User: I'm looking at a 93-residue minibinder designed against the crossover junction endodeoxyribonuclease RusA from a Planctomycetota bacterium.

Target: MIELDLPYPPSINNYYGYSKRGVYIKSHGRQYRIDVFNLLRELDIQIMQGKLSVDVDLYPPDKRRRDIDNPMKCLLDALEHGGAYVNDSQIYKLVIEKKEKVVGGKCLVRIRSLIN

Starting binder: EEEFEKEFEKVKEKVLEKAKEKGVKNLLAAIVKLEDGEKSLLLMLKKKDSPIYDASAFVDEDGELIKVFSASDEYEEYGYAKSIDELLEMFKD

Computed backbone of the complex, before any changes:
């Protein structure tokens, strides 16, 4: 099992940009990808193979109403790009829980292999 | 907690079966627990070769589509889906 203490993911509007040529990653999104990548390398996280169970606890930075799908899109992109797993199709169980506010926000991710 | 997960696992399996029938391959499903006790199934869908999840949807315990969100205003047509079947049709490979 891998447990990651990550920054709260950026909103999709701060992560992705849209142009005539398609979708691209904005600077805030590229920075988040870099931060996740560096954490994974610092912890020497090996790419996880096979079927995975992922649990996510979201601690928003404030008490304003927030849609949970927005940060999840960015989080899963950054984890895949950073090499926590090969592809998000490996995720067979995904549970998301919205937690209490924390100053600056945070995100706890637990990834475990499923024995099938 | 385990009761709602068991109920939504059945809904998830039904949606994934429908997706397989329609040839939708880039679908991720998550069981959601919100702070106010609201529960749902979250679907995230991406087009083939898309670097992003182009749409997401919330589904209730009866398997009915609650709401659809598109990734941006440029892809608003996903929000017009009236059913899970219609939404999945938009994402077949």
């Amino acid at each position: 099992m891998i447990e990651l203490d990550l920054p709260y993911p950026p909103s999709i509007n701060n992560y992705y940009g849209y142009s005539k040529r398609g979708v691209y990653i904005k600077s805030h999104g590229r920075q988040y990808r870099i931060d996740v990548f560096n954490l994974l390398r610092e912890l020497d996280i090996q790419i996880m193979q096979g079927k995975l169970s992922v649990d996510v606890d979201l601690y928003p930075p404030d008490k304003r109403r927030r849609d949970i799908d927005n940060p999840m899109k960015c989080l899963l992109d950054a984890l895949e790009h950073g090499g926590a797993y090969v592809n998000d199709s490996q995720i067979y169980k995904l549970v998301i829980e919205k937690k209490e506010k924390v100053v600056g926000g945070k995100c706890l991710v637990r990834i475990r292999s499923l024995i099938n | 907690e385990e009761e709602f997960e068991k109920e939504f696992e059945k809904v998830k399996e039904k949606v994934l079966e429908k997706a397989k029938e329609k040839g939708v391959k880039n679908l991720l499903a998550a069981i959601v627990k919100l702070e106010d006790g609201e529960k749902s199934l979250l679907l995230m869908l991406k087009k083939k070769d898309s670097p992003i999840y182009d749409a997401s949807a919330f589904v209730d315990e009866d398997g009915e589509l609650i709401k659809v969100f598109s990734a941006s205003d440029e892809y608003e047509e996903y929000g017009y889906a009236k059913s899970i079947d219609e939404l999945l049709e938009m994402f077949k490979d």

How does it sit?

Advisor: The complexes here are models and the binding outcomes are predictions, so nothing is measured. The binder's first strand pairs with a target strand, with Ile31 and Lys33 forming backbone hydrogen bonds to target Leu94, Ile96 and Lys98. Binder Leu42, Met44 and Ser56 meet the target helix bearing Asp69 and Lys73, while binder loops reach target Tyr16, Tyr18, Val23 and Asp88.

User: Binder Ile52 packs against target Tyr16, Tyr18 and Val23, and Ser56 hydrogen-bonds to target Asp69 and Lys73. Hypothetically, would Ile52→Val with Ser56→Tyr make binding worse or better?

Advisor: Far worse, by prediction, with no reliable pose. Valine may cover less surface and tyrosine may crowd the helix, but this mutant can't separate the two.

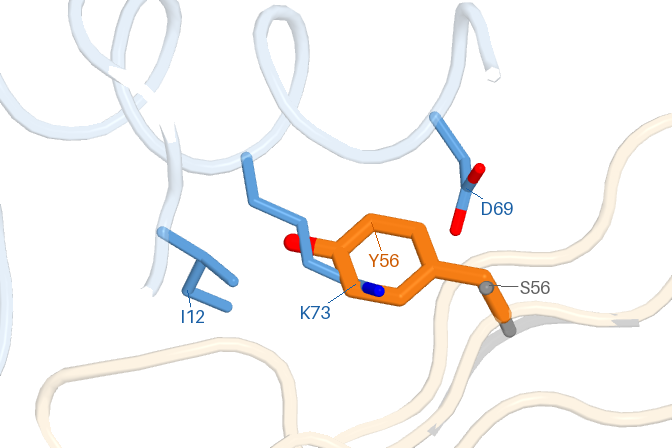
Ser56→Tyr overlaid on the starting pose near target Asp69 and Lys73, with the old side chain gray, the new one orange and target residues blue. The close-ups each come from a single predicted structure, whose polar contacts are dashed; a bond that most other predictions lack is treated as absent in the text.

User: Binder Ala71's backbone hydrogen-bonds to target Tyr18. If we swap in Ala71→Leu, does the binder hold on any differently?

Advisor: Yes, it is predicted to lose hold badly, and its placement becomes uncertain. That bond needs no particular side chain, so perhaps leucine shifts the loop.

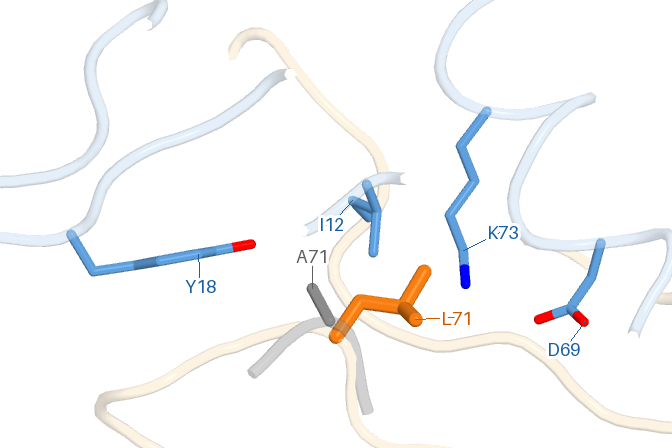
Ala71→Leu overlaid near target Ile12, Tyr18 and Lys73.

User: Binder Ala55 only grazes target Lys73, but I'm worried Ala55→Pro might wreck binding. Should I be?

Advisor: Yes, predicted binding worsens sharply, and no dependable complex emerges. Proline lacks a backbone NH and probably distorts the strand carrying Ser56.

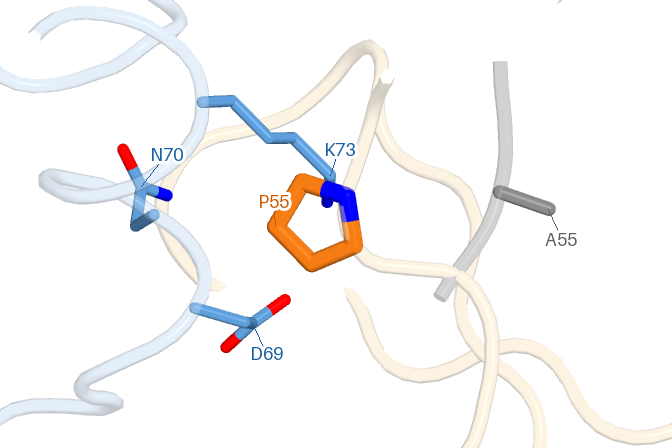
Ala55→Pro overlaid near target Asp69, Asn70 and Lys73.

User: Binder Leu28 rests on target Ile91 and Leu94. In what direction, if any, would Leu28→Tyr move binding, paired with Ala71→Trp at the Tyr18 contact?

Advisor: Steeply downward in the prediction, without a settled pose. Tyrosine may fit that aliphatic patch poorly, though either mutation could be responsible.

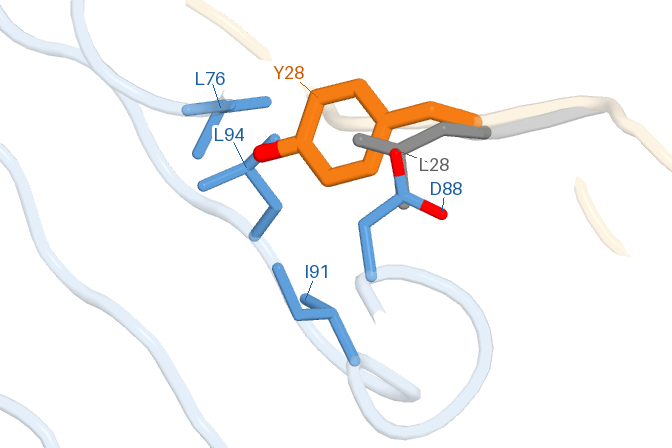
Leu28→Tyr overlaid near target Ile91 and Leu94.

User: Binder Tyr53 packs against target Lys73, Leu76 and Asp88 and hydrogen-bonds to Asp88, while Glu74 skims target Tyr18. Does Tyr53→Leu with Glu74→Ile compromise recognition?

Advisor: Yes, modelled recognition is worse, and the pose is doubtful. Leucine has neither tyrosine's ring nor its hydroxyl, a plausible cause, although Glu74→Ile may contribute.

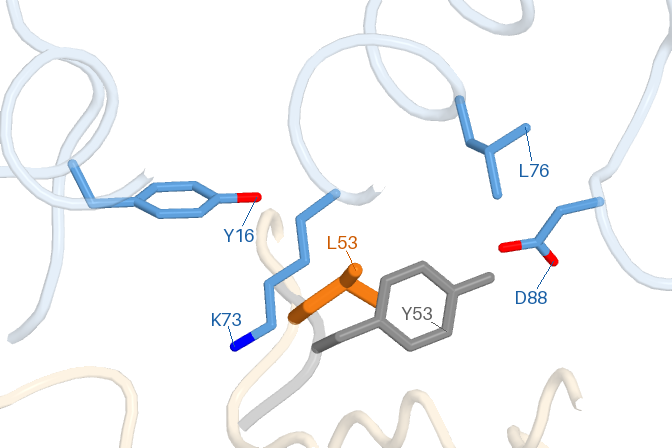
Tyr53→Leu near target Lys73, Leu76 and Asp88.

User: Would Ser56→Glu alone, replacing the serine bonded to target Asp69 and Lys73, make binding worse or better?

Advisor: Much worse, the prediction says, with no trustworthy placement. Glutamate might attract Lys73 but repel Asp69. Like tyrosine, it is also larger than serine, which suggests a tight site.

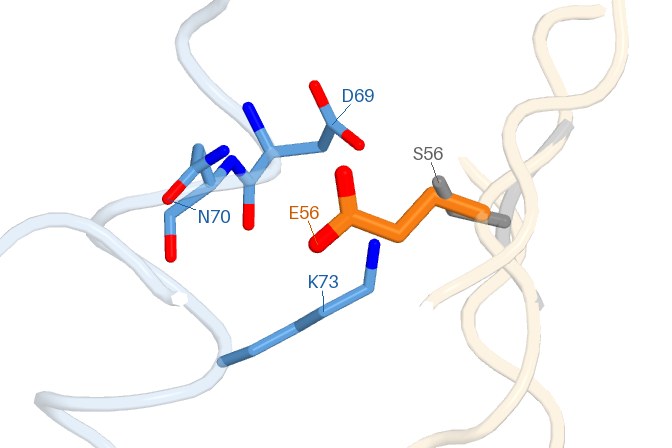
Ser56→Glu overlaid near target Asp69 and Lys73.

User: Binder Ala30 sits against target Leu94 and Ile96, and Leu42 against target Asp69. With Ala30→Leu and Leu42→Phe, does the hold change?

Advisor: Yes, the predicted hold is far weaker, and the binder finds no clear position. Both add bulk at existing contacts, so either might push the chains apart.

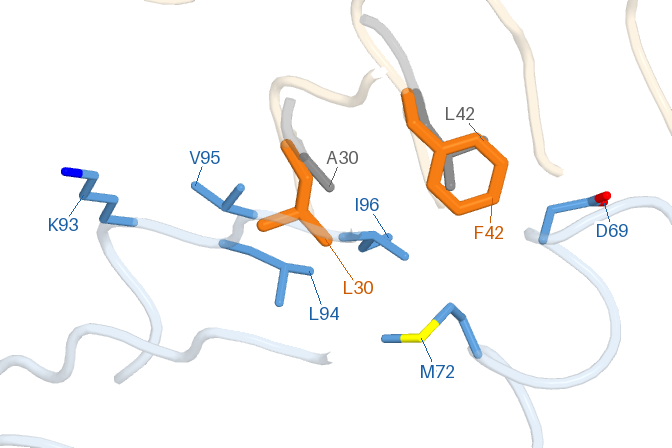
Ala30→Leu and Leu42→Phe overlaid near target Asp69, Met72, Leu94 and Ile96.

User: Should I worry about Ile52→Gly with Ala71→Pro? Both original residues contact target Tyr18, and Ile52 also covers Tyr16 and Val23.

Advisor: Yes, binding is expected to fall greatly, and the pose is unresolved. Glycine removes a hydrophobic side chain and proline constrains the backbone, so either could disturb that patch.

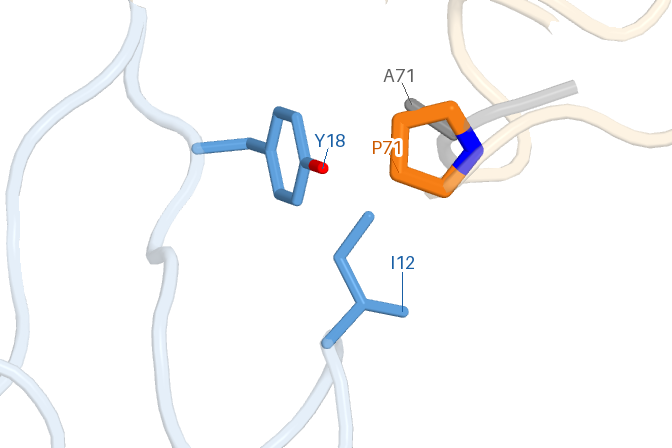
Ala71→Pro overlaid near target Ile12 and Tyr18.

User: Binder Ile31 pairs with target Leu94 and Ile96, and Ser72 leans on target Tyr18. Which way would Ile31→Val with Ser72→Asp move binding?

Advisor: Far downward, as computed, with no convincing complex. Valine can make the same backbone bonds, so a charge against the aromatic ring is one suspect, but neither mutation is isolated.

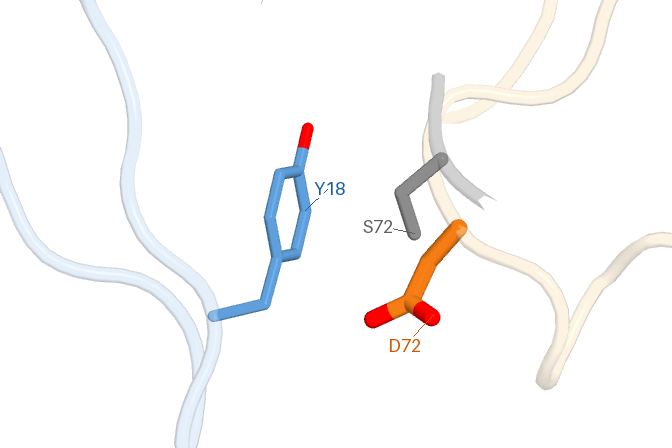
Ser72→Asp overlaid near target Tyr18.

User: Does Ile31→Met alone, at that backbone pairing with target Leu94 and Ile96, compromise recognition?

Advisor: No, predicted recognition improves greatly, and this mutant becomes the current lead. The pairing persists and binder Ala71 loses its bond to target Tyr18, so the contacts don't explain the gain. Unbranched, flexible methionine may simply fit more easily.

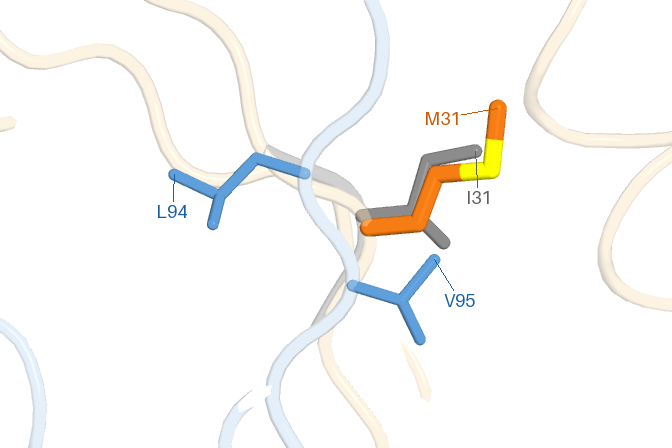
Ile31→Met near target Leu94 and Val95.

User: Binder Pro51 packs against target Val23. Would Pro51→Val make the current lead worse or better?

Advisor: Far worse, by prediction. Valine keeps no steady contact, binder Glu35 loses a salt bridge to target Lys98, and binder Met44 leaves target Leu76. Proline's rigidity probably shapes the loop and helps seat the whole binder.

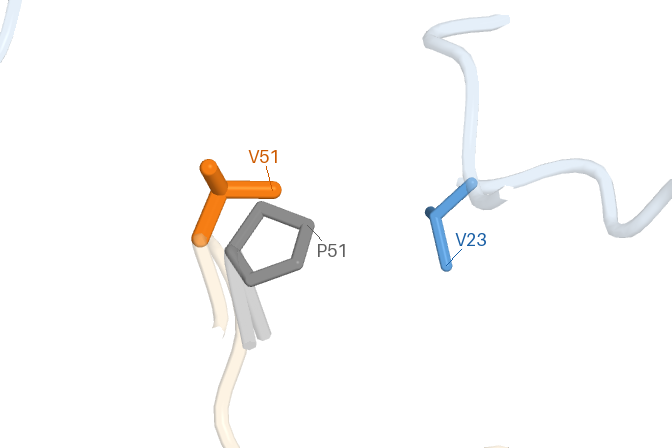
Pro51→Val near target Val23.

User: Binder Leu28 covers target Ile91 and Leu94, and Ala71 now just brushes target Ile12, Asn13, Tyr18 and Lys73. With Leu28→Ala and Ala71→Asn, does the binder hold differently?

Advisor: Yes, it is modelled to lose much of its hold, leaving no credible pose. Alanine may leave the hydrophobic patch uncovered, but the asparagine could also be responsible.

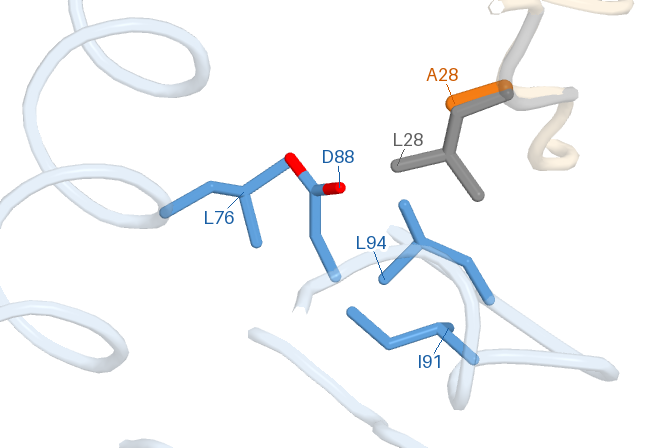
Leu28→Ala overlaid near target Ile91 and Leu94.

User: Binder Lys46 forms a salt bridge with target Asp88. I'm worried about Lys46→Arg. Should I be?

Advisor: No, it seems to leave predicted binding alone, so lysine stays. Arginine keeps the bridge, and binder Tyr53 gains a backbone hydrogen bond to target Lys73. Either positive side chain apparently serves.

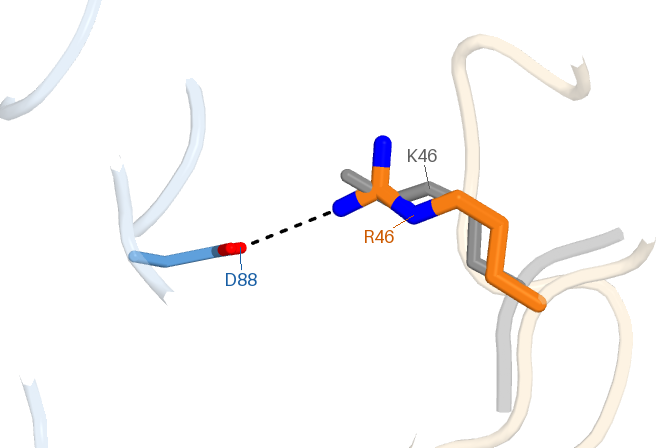
Lys46→Arg near target Asp88.

User: Binder Met31 pairs with the target strand, and Ala71 lightly touches the Tyr18 region. Where would Met31→Arg with Ala71→Tyr take binding?

Advisor: Downward, in the prediction. Tyr71 packs against target Ile12 and Lys73 and hydrogen-bonds to Tyr18 and Asp69, so a large residue can fit there. However, binder Ser72 loses target Tyr18, and Arg31, though still paired, lies near target Lys93. Repulsion between those positive charges may outweigh the added contacts.

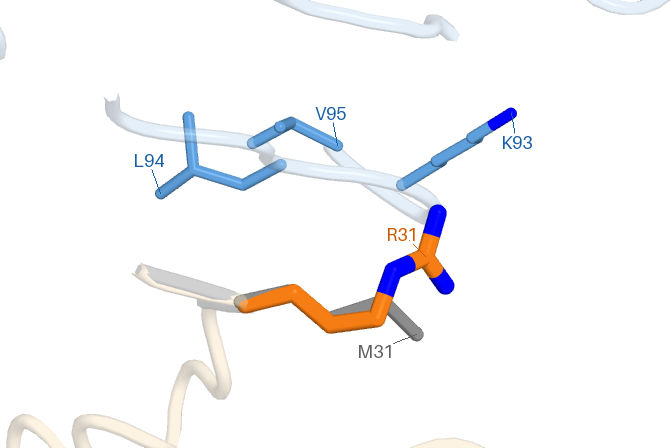
Met31→Arg near target Lys93, Leu94 and Val95.

User: Binder Leu34 now rests on target Lys98, and binder Phe69 on target Asp67. Does Leu34→Met with Phe69→Glu compromise recognition?

Advisor: No, computed recognition improves, and both mutations enter the current lead. Met34 reaches target Ile68 as well as Lys98, and binder Met44 gains packing against target Lys73. Glu69 only grazes target Asp69. The extra hydrophobic contact is a plausible reason, though neither mutation is tested alone.

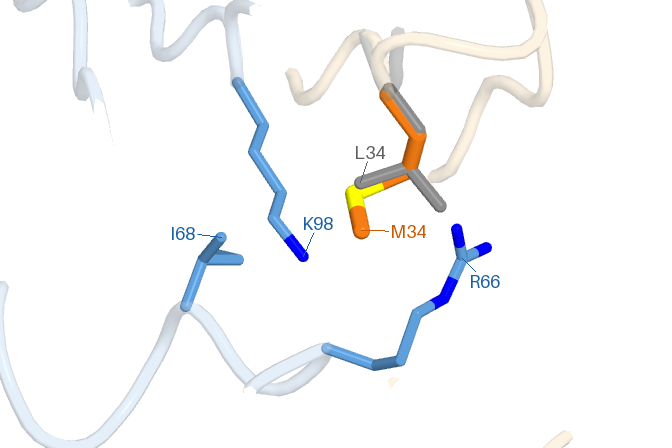
Leu34→Met near target Ile68 and Lys98.

User: Binder Ala30 contacts target Leu94 and Ile96, and Pro51 contacts target Val23. Would Ala30→Val with Pro51→Met be worse or better?

Advisor: Predicted binding is much worse. Val30 keeps its partners and Met51 adds target Tyr16 and Ile25, but binder Met31, Glu35 and Phe58 lose contacts with target Lys93, Lys98 and Ile68, respectively. Losing proline may again unseat the binder, though Val30 could contribute.

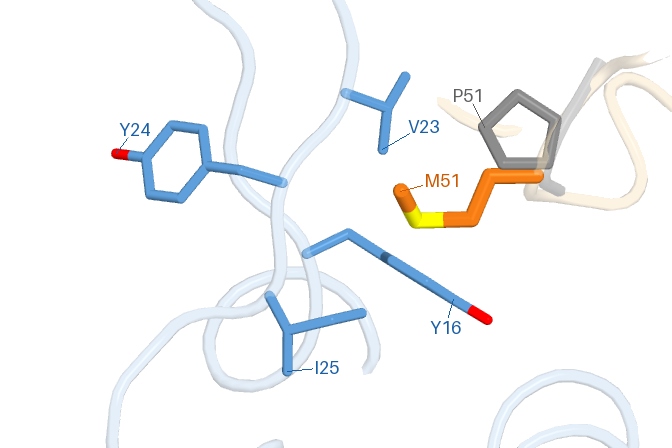
Pro51→Met near target Tyr16, Val23 and Ile25.

User: Binder Glu35 meets target Lys98 through packing, a backbone bond and a salt bridge, while Asp36 has no steady partner. Do Glu35→Asp and Asp36→Trp change the hold?

Advisor: Not really; it is predicted to be about the same, and neither is kept. Asp35 retains the backbone bond and packing, trading the bridge for contact with target Lys99. Trp36 merely skims Lys98. The bridge may therefore be dispensable.

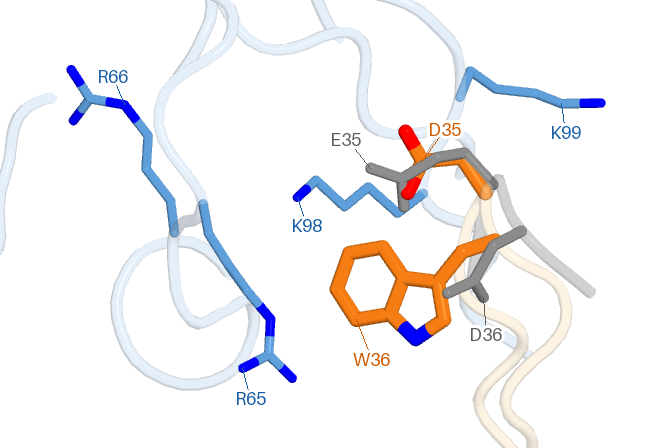
Glu35→Asp and Asp36→Trp near target Lys98 and Lys99.

User: Binder Phe4 brushes target Val95, and Glu5 forms a salt bridge with target Lys93. Might Phe4→Trp with Glu5→Gln wreck binding?

Advisor: No, the pair should enhance predicted binding, and it joins the current lead. Both new residues pack against Val95, Gln5 hydrogen-bonds to Lys93, and binder Glu1 takes up a salt bridge with that lysine. Together they probably cover the target strand better.

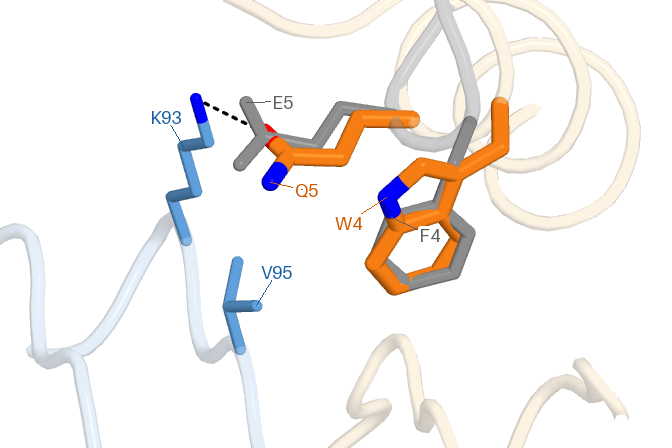
Phe4→Trp and Glu5→Gln near target Lys93 and Val95.

User: Binder Lys12 hydrogen-bonds to the backbone of target Tyr92, and Leu28 packs against target Ile91 and Leu94. Which way would Lys12→Gln with Leu28→Val move binding?

Advisor: Predicted binding stays about where it is, and the current lead stands. Gln12 hardly reaches Tyr92, and Val28 packs against target Asp88 instead. Salt bridges gained from binder Glu9 to target Lys93 and from binder Lys46 to target Asp88 may compensate.

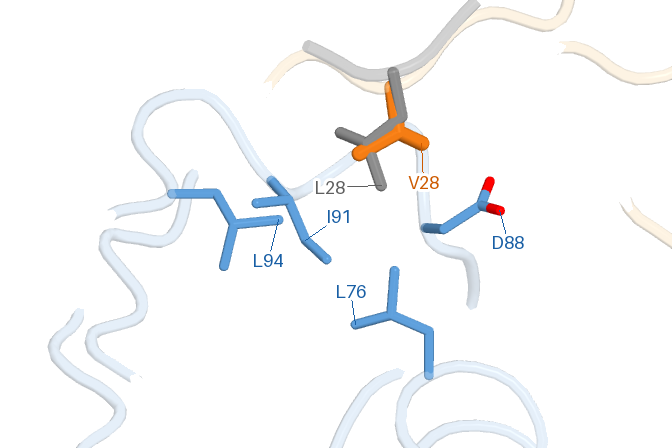
Leu28→Val near target Asp88, Ile91 and Leu94.

User: Which design comes out best overall?

Advisor: The one carrying Phe4→Trp, Glu5→Gln, Ile31→Met, Leu34→Met and Phe69→Glu. It is predicted to bind far better than the start, with a confidently modelled interface, although its Glu69 sits near the like-charged target Asp67.

Final binder: EEEWQKEFEKVKEKVLEKAKEKGVKNLLAAMVKMEDGEKSLLLMLKKKDSPIYDASAFVDEDGELIKVESASDEYEEYGYAKSIDELLEMFKD

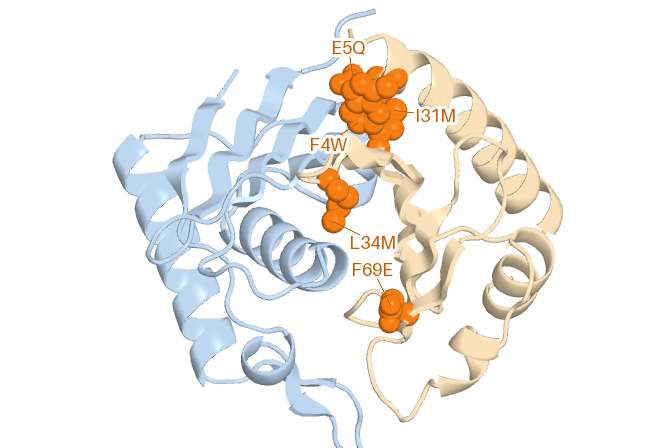
The final complex, with the target pale blue, the binder pale orange and the side chains that differ from the start as orange spheres.

User: So what does this target want from a binder?

Advisor: The predictions favor backbone pairing with target Leu94, Ile96 and Lys98 through binder positions 31, 33 and 35, with methionine at 31 the clearest single gain. On evidence from paired mutations, they also favor Met34 against target Ile68, Trp4 and Gln5 over target Val95, and a small residue at 30. Acidic or neutral polar partners appear to suit target Lys93.

Elsewhere, they favor keeping the binder's rigid Pro51 by target Val23, hydrophobic Ile52 by target Tyr16 and Tyr18, aromatic Tyr53 by target Asp88, and small, polar Ser56 by target Asp69. Binder positions 12, 28, 35, 36 and 46 tolerate some change.

They disfavor proline at binder position 55, a larger or acidic residue at 56, and probably positive charge at 31. Alanine is the safest choice at 71, since every mutant replacing it fares worse, though only leucine is tested alone.